# Shaping a nanobody against LlaIC

The target is LlaIC from Bacilli, or possibly one domain of it: MGFSYERLWELTLKRRINKTSLRDMAGITNSTLSRLSKDETVSMEALARLCEALQCQLEEIIEYKLENKDRVE

The starting nanobody, numbered sequentially along its chain, is: QVQLQESGGGLVQAGGSLRLSCAASGSTSGIDMMGWYRQAPGKQRELVAVIADEHTYLADSVKGRFTISRDNAKNTVYLQMDSLRPEDTAVYYCNAQVPLYIIQDYWGQGTQVTVSS

Predicted starting complex, target first:
Amino acid sequence: MGFSYERLWELTLKRRINKTSLRDMAGITNSTLSRLSKDETVSMEALARLCEALQCQLEEIIEYKLENKDRVE
Amino acid sequence: QVQLQESGGGLVQAGGSLRLSCAASGSTSGIDMMGWYRQAPGKQRELVAVIADEHTYLADSVKGRFTISRDNAKNTVYLQMDSLRPEDTAVYYCNAQVPLYIIQDYWGQGTQVTVSS
């Protein structure tokens, strides 16, 4: 699965928001926070809460990285 | 109470490298985020890099040239600065954030980096 939340973490560090503060601002659970940290799926509702808390668009949080078949992984 | 001590600054020719260190002491168990800011004469202080857990952020102006890392055993954060340019000349400040009852920011005294052409 090619989902990545790297943009989310870069944005939060740029704004000096730690993970605990992000959880509380967005009203998400520790389970959701853990899944975000592992690049796992979360609900569309959780993504919306993140966008509202950070006042950003969805593309600033999540991306889907297509596999480069010419690369050795 | 957290004290931050920067070291590693100095004068270097353009294209050279420096490694800044920031050692944290005192009540360090609560430190969540550490980072580097810089301020050139007559300019606003700007964020350079941040590290928290396994995630890092680097400002666009230094991406590809600077690397931030942390030695948790020593409570020390490093800024490796490669391919230095005259526009990197500034006082570099270490910062630590502690999210206790209120979010507390701690700052070092700063270390001068001067890049000559």

All structures and binding effects described here are computed predictions, not measurements.

## CDR2 and the contacts around target Arg16

Making V50I, H55K and D105S together probably impairs binding severely. In the starting binder, Val50 rests against target Leu13, His55 lies against target Trp9, and Asp105 forms a salt bridge with target Arg16. The variant cannot be placed reliably on the target, so its contacts cannot show which change matters.

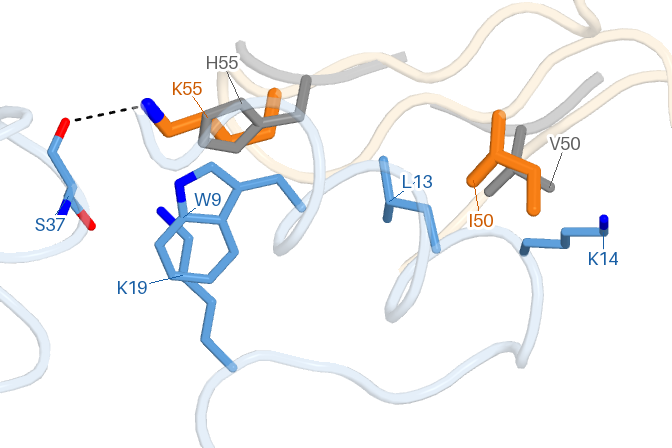
H55K and V50I are shown near target Trp9, Leu13 and Lys19, with old side chains gray, new ones orange and target residues blue. The close-ups each come from a single predicted structure, whose polar contacts are dashed; some don't hold up in repeat predictions, and the text doesn't count them.

Here is the prediction for Y57R with D105V: binding is sharply down. The binder gives up an aromatic ring against target Lys14 and the acid paired with target Arg16. No dependable bound structure emerges, though an arginine beside that lysine could plausibly be repelled.

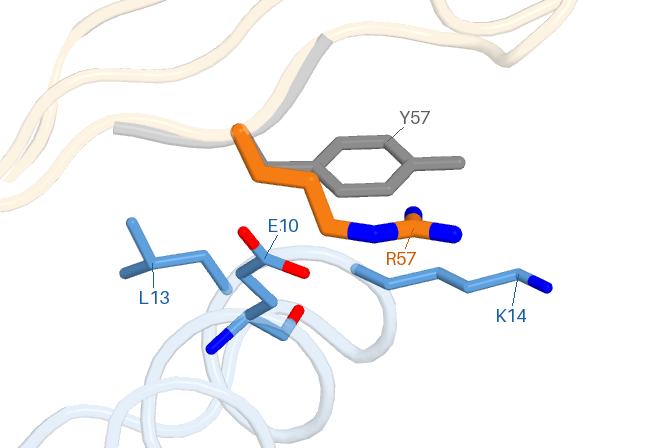
Y57R is overlaid on the earlier design's pose, beside target Glu10, Leu13 and Lys14.

Next to the running best, still the starting nanobody, the H55R, Q97L and D105E variant is predicted to bind worse. Binder Gln97 originally hydrogen-bonds to the backbone of target Arg16, which a leucine side chain cannot do. Glu105 keeps its negative charge, while Arg55 replaces the ring against target Trp9. Where the new side chains settle is uncertain.

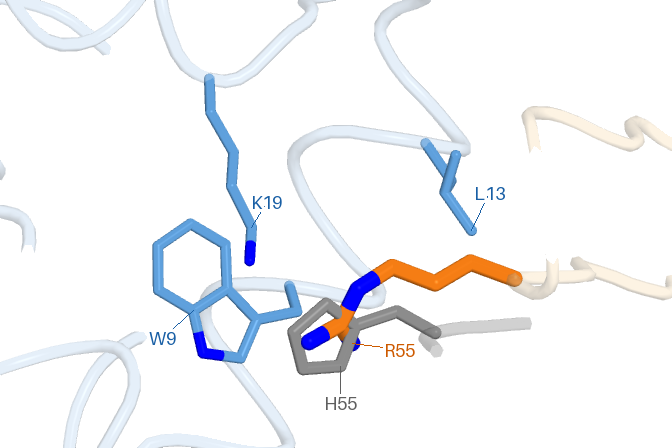
H55R is shown with target Trp9, Leu13 and Lys19.

## CDR1 and CDR3 along the target loop

M33Q with I103P is likely an improvement. In CDR1, Met33 packs against target Leu13, Arg16, Ile17 and Asn18. Gln33 still lies against Leu13 and Arg16, and adds hydrogen bonds to Arg16 and the backbone of Ile17. An amide may suit this loop because it can both donate and accept hydrogen bonds.

In CDR3, Ile103 only grazes target Ser21, and Pro103 has no lasting contact. Elsewhere, binder Val50 gains contact with target Arg16, while binder Asp32 loses its hydrogen bond to target Asn18 and Asp105 loses its salt bridge. Both changes carry forward, with their separate contributions unknown.

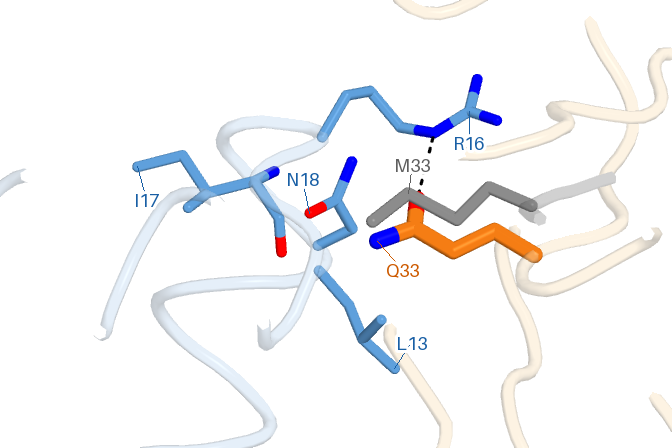
M33Q is shown with target Leu13, Arg16, Ile17 and Asn18.

The D32G and P99S variant is compared with this new running best, and its predicted binding is much worse. Binder Gly32 loses a faint contact with target Asn18, and Ser99 only brushes that residue where proline packed against it. Binder Asp105 regains its salt bridge with target Arg16, but Gln33 loses its hydrogen bond to that arginine and Val50 loses its packing there. Both changes may loosen the binder's loops.

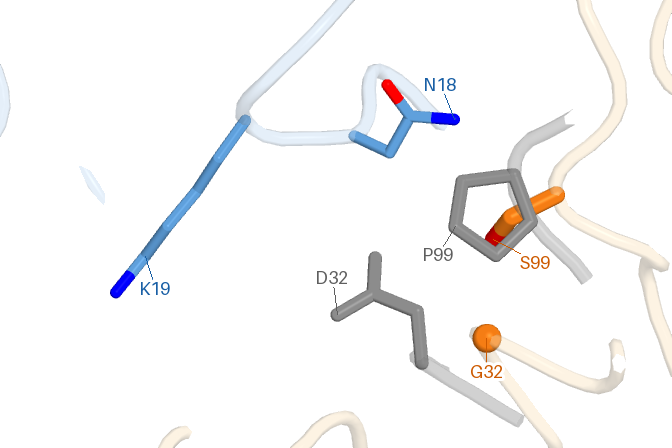
P99S and D32G are shown with target Asn18 and Lys19.

## CDR2 against the target helix

Modelling places Y57S with P103A far below the running best. Binder Tyr57 lies across target Leu13 and Lys14, whereas Pro103 makes no stable contact. Serine is probably too small to cover the same surface, but there is no trustworthy model of the complex to confirm this.

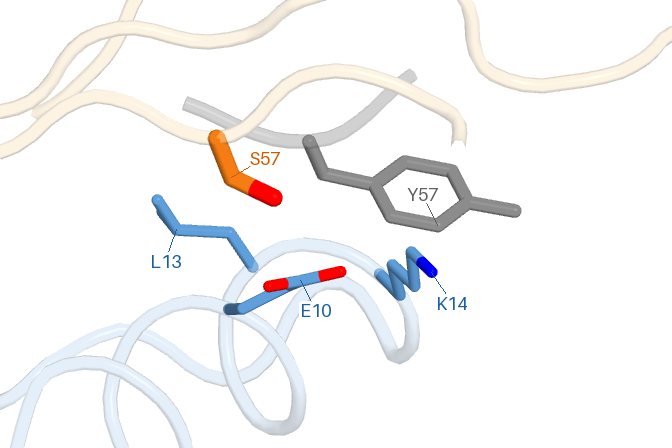
Y57S is shown with target Glu10, Leu13 and Lys14.

H55F with T56M probably weakens binding a great deal. Binder His55 sits against target Trp9, and Thr56 skims target Glu10 and Leu13. Phenylalanine keeps a ring but lacks histidine's polar nitrogens, and methionine is longer than threonine. The variant's placement is unresolved, leaving the cause open.

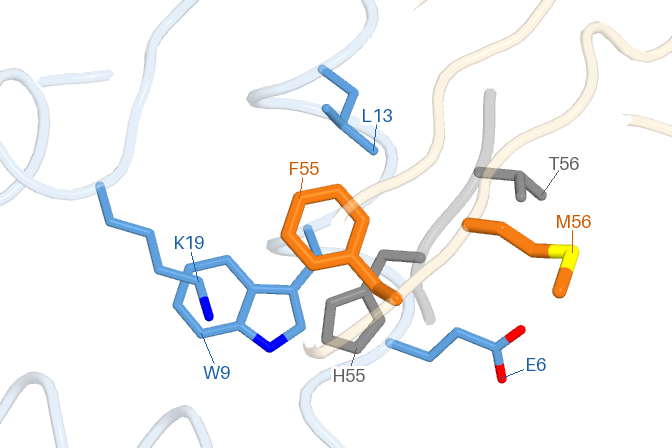
H55F and T56M are shown with target Glu6, Trp9, Leu13 and Lys19.

For Y57R, N95R and P103R, the forecast is that binding falls steeply. The binder loses its Tyr57 ring and Asn95, a hydrogen-bond partner of target Arg16, along with a proline that has no steady contact. No convincing complex results, perhaps because the arginines bring positive charge to a target face already carrying Lys14, Arg16 and Lys19.

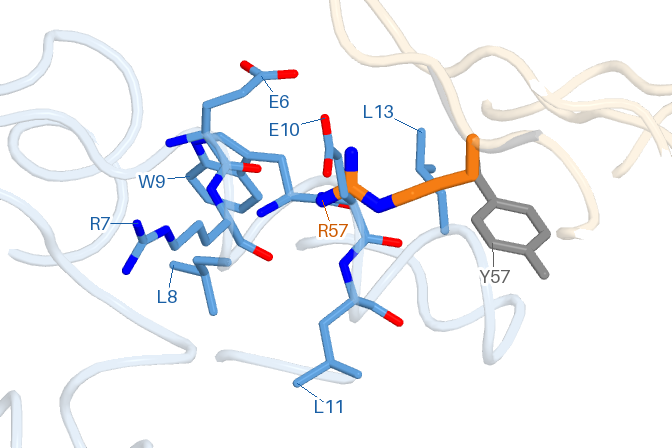
Y57R is overlaid on the earlier design's pose, near target Trp9, Glu10 and Leu13.

Next to the running best, the Y57F and N95R variant is expected to bind far worse. At binder position 57, the ring that lay on target Leu13 and Lys14 loses only its hydroxyl. At position 95, a long cation replaces the small partner of target Arg16. Repulsion is a reasonable guess, but the changes are not separated and the bound arrangement is unclear.

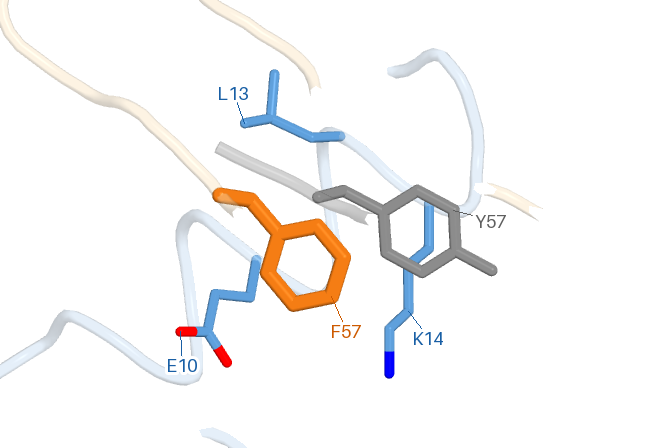
Y57F is shown with target Glu10, Leu13 and Lys14.

G30L with A52D is likely a step up. Binder position 30 makes no persistent contact before or after. Ala52 in CDR2 hardly reaches target Leu13, whereas Asp52 packs against it and forms a salt bridge with target Lys19. Binder Glu54 now pairs with that lysine too, suggesting that an acidic patch suits this spot. Both changes join the running best.

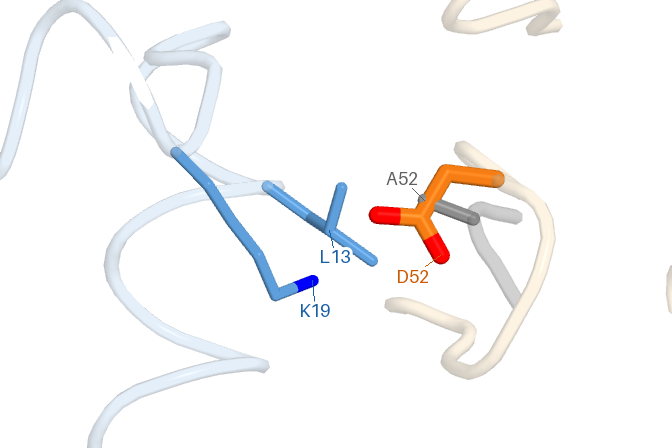
A52D is shown with target Leu13 and Lys19.

Set against that updated design, the D32L and H55W variant has much poorer computed binding. Binder Asp32 lightly touches target Asn18, and His55 rests on target Trp9. Tryptophan may be too bulky for the histidine's place, although without a reliable pose the contacts offer no explanation.

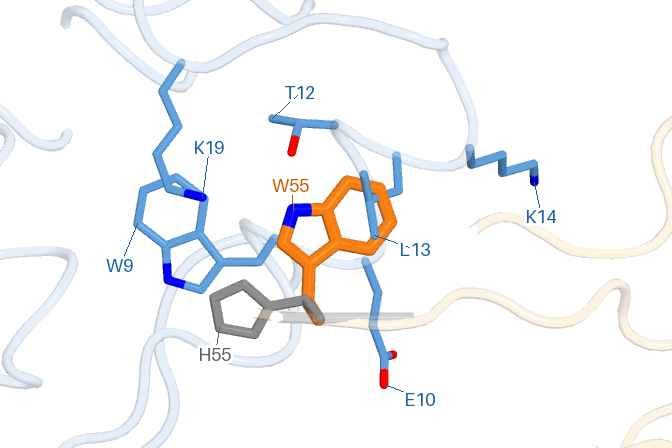
H55W is overlaid on the earlier design's pose, near target Trp9, Leu13 and Lys19.

## The surface facing target Leu13 and Arg16

Prediction puts V50P with N95E well below the running best. Binder Pro50 keeps valine's contacts with target Leu13 and Arg16. Glu95 turns a hydrogen bond to that arginine into a salt bridge, and binder Gln97 gains packing there. However, binder Gln33 loses its bond to the target Ile17 backbone, and Asp52 loses its bridge to target Lys19. Those losses may outweigh the local gains.

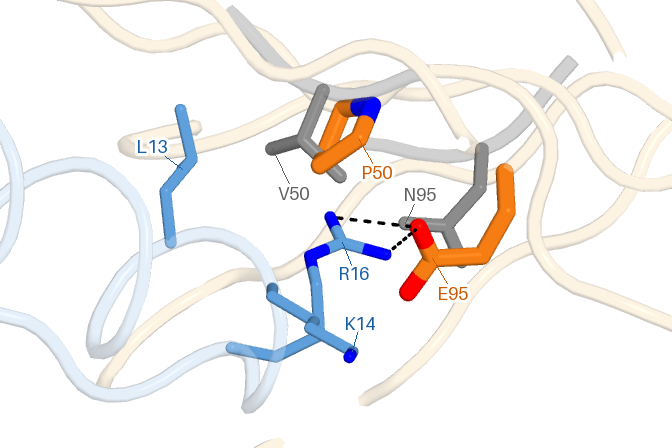
V50P and N95E are shown with target Leu13, Lys14 and Arg16.

V50P with Y57L probably does heavy damage to binding. Both original binder residues lean on target Leu13, with Val50 also meeting target Arg16 and Tyr57 meeting target Lys14. Proline may disturb the binder's strand, and leucine lacks a flat ring, but no credible bound model is available to check either idea.

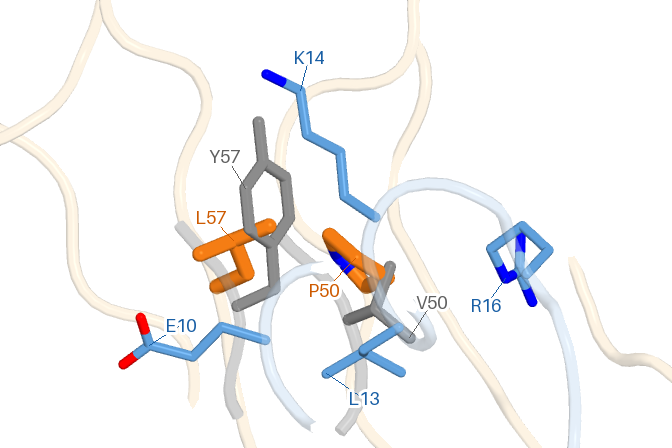
Y57L and V50P are shown with target Glu10, Leu13, Lys14 and Arg16.

Here is the call for V50Y with N95D: predicted binding is far lower. Binder Tyr50 still meets target Leu13 and Arg16, and Asp95 replaces the hydrogen bond to Arg16 with a salt bridge. That arginine also gains packing from binder Tyr37, a bond to its backbone from Gln97 and a bridge from Asp105, while losing its hydrogen bond with Gln33. These contacts do not readily explain so large a drop.

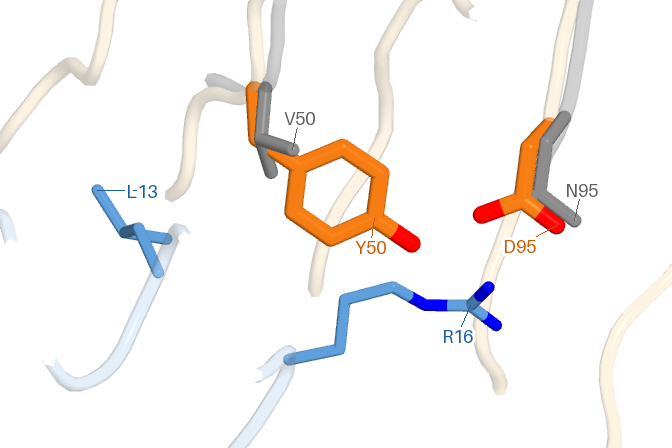
V50Y and N95D are shown with target Leu13 and Arg16.

## CDR3 beside target Arg16, Asn18 and Thr20

Compared with the running best, the P99G, Y101L and D105N variant is modelled as binding better. Binder Gly99 grazes target Asn18, as proline did. Leu101 and Asn105 make light new contacts with target Thr20 and Arg16, respectively.

The clearer gains are nearby: binder Gln97 hydrogen-bonds to the backbone of target Arg16, and the backbone of binder Leu100 bonds to target Asn18. Together the changes may let CDR3 settle more comfortably, and all three are kept.

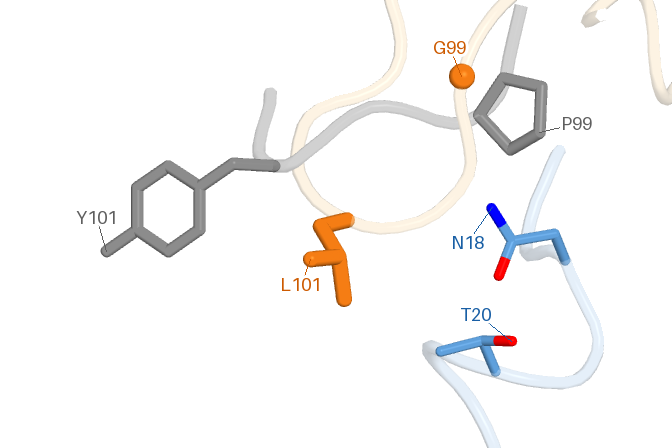
P99G and Y101L are shown with target Asn18 and Thr20.

L100F with L101F is likely a wash. Binder Phe100 preserves the hydrogen bond to target Asn18, as befits a bond made by the backbone. Phe101 packs against target Thr20 more fully than leucine does, without a predicted benefit, so the leucines stay.

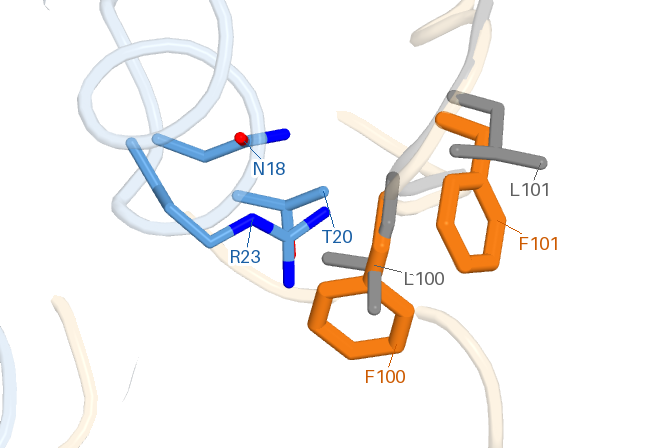
L100F and L101F are shown with target Asn18, Thr20 and Arg23.

The V50A and N105R variant is weighed against the running best, and its predicted binding is worse. Binder Ala50 retains target Leu13 but no longer reaches Arg16, while Arg105 packs against that arginine where asparagine only brushed it. Binder Asp52 also loses its salt bridge with target Lys19, which may add to the cost of the smaller side chain.

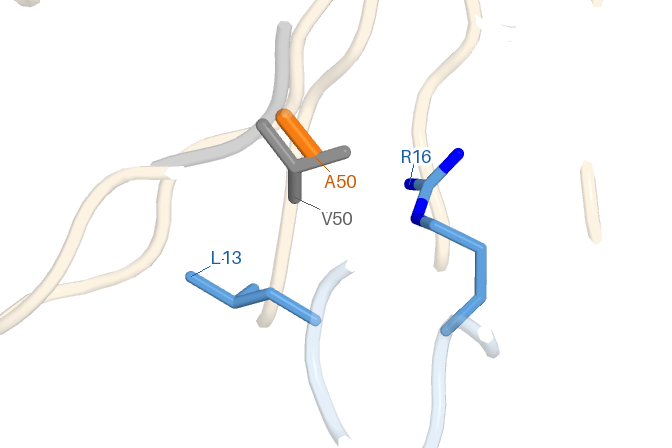
V50A is shown with target Leu13 and Arg16.

## The whole interface

The best design carries G30L, M33Q, A52D, P99G, Y101L, I103P and D105N. Its interface is modelled with confidence, and it is predicted to bind far better than the starting nanobody.

Its sequence is: QVQLQESGGGLVQAGGSLRLSCAASGSTSLIDQMGWYRQAPGKQRELVAVIDDEHTYLADSVKGRFTISRDNAKNTVYLQMDSLRPEDTAVYYCNAQVGLLIPQNYWGQGTQVTVSS

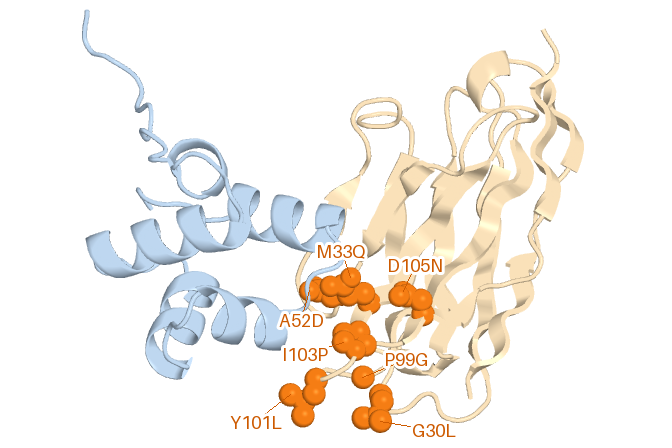
The final complex shows the target in pale blue and the binder in pale orange, with side chains that differ from the start as orange spheres.

Along the target helix bearing Trp9, Leu13 and Lys14, the predictions favor a compact hydrophobic Val50 and the rings of His55 and Tyr57, with framework Leu47 also touching Lys14. Around the target loop from Arg16 to Asn18, they favor neutral hydrogen-bond partners: binder Gln33, Tyr37, Asn95, Gln97 and the backbone at position 100. Opposite target Lys19, they favor the acids Asp52 and Glu54.

Every design combines changes, so preferences at single positions remain inferences. Still, each one that replaces binder Asp32, Val50, His55, Tyr57 or Asn95 fares worse, as does each that adds lysine or arginine. Designs that gain salt bridges to target Arg16 also fall behind. The predictions favor preserving the packing on the helix, avoiding extra positive charge, surrounding target Arg16 with neutral polar groups and directing negative charge toward target Lys19.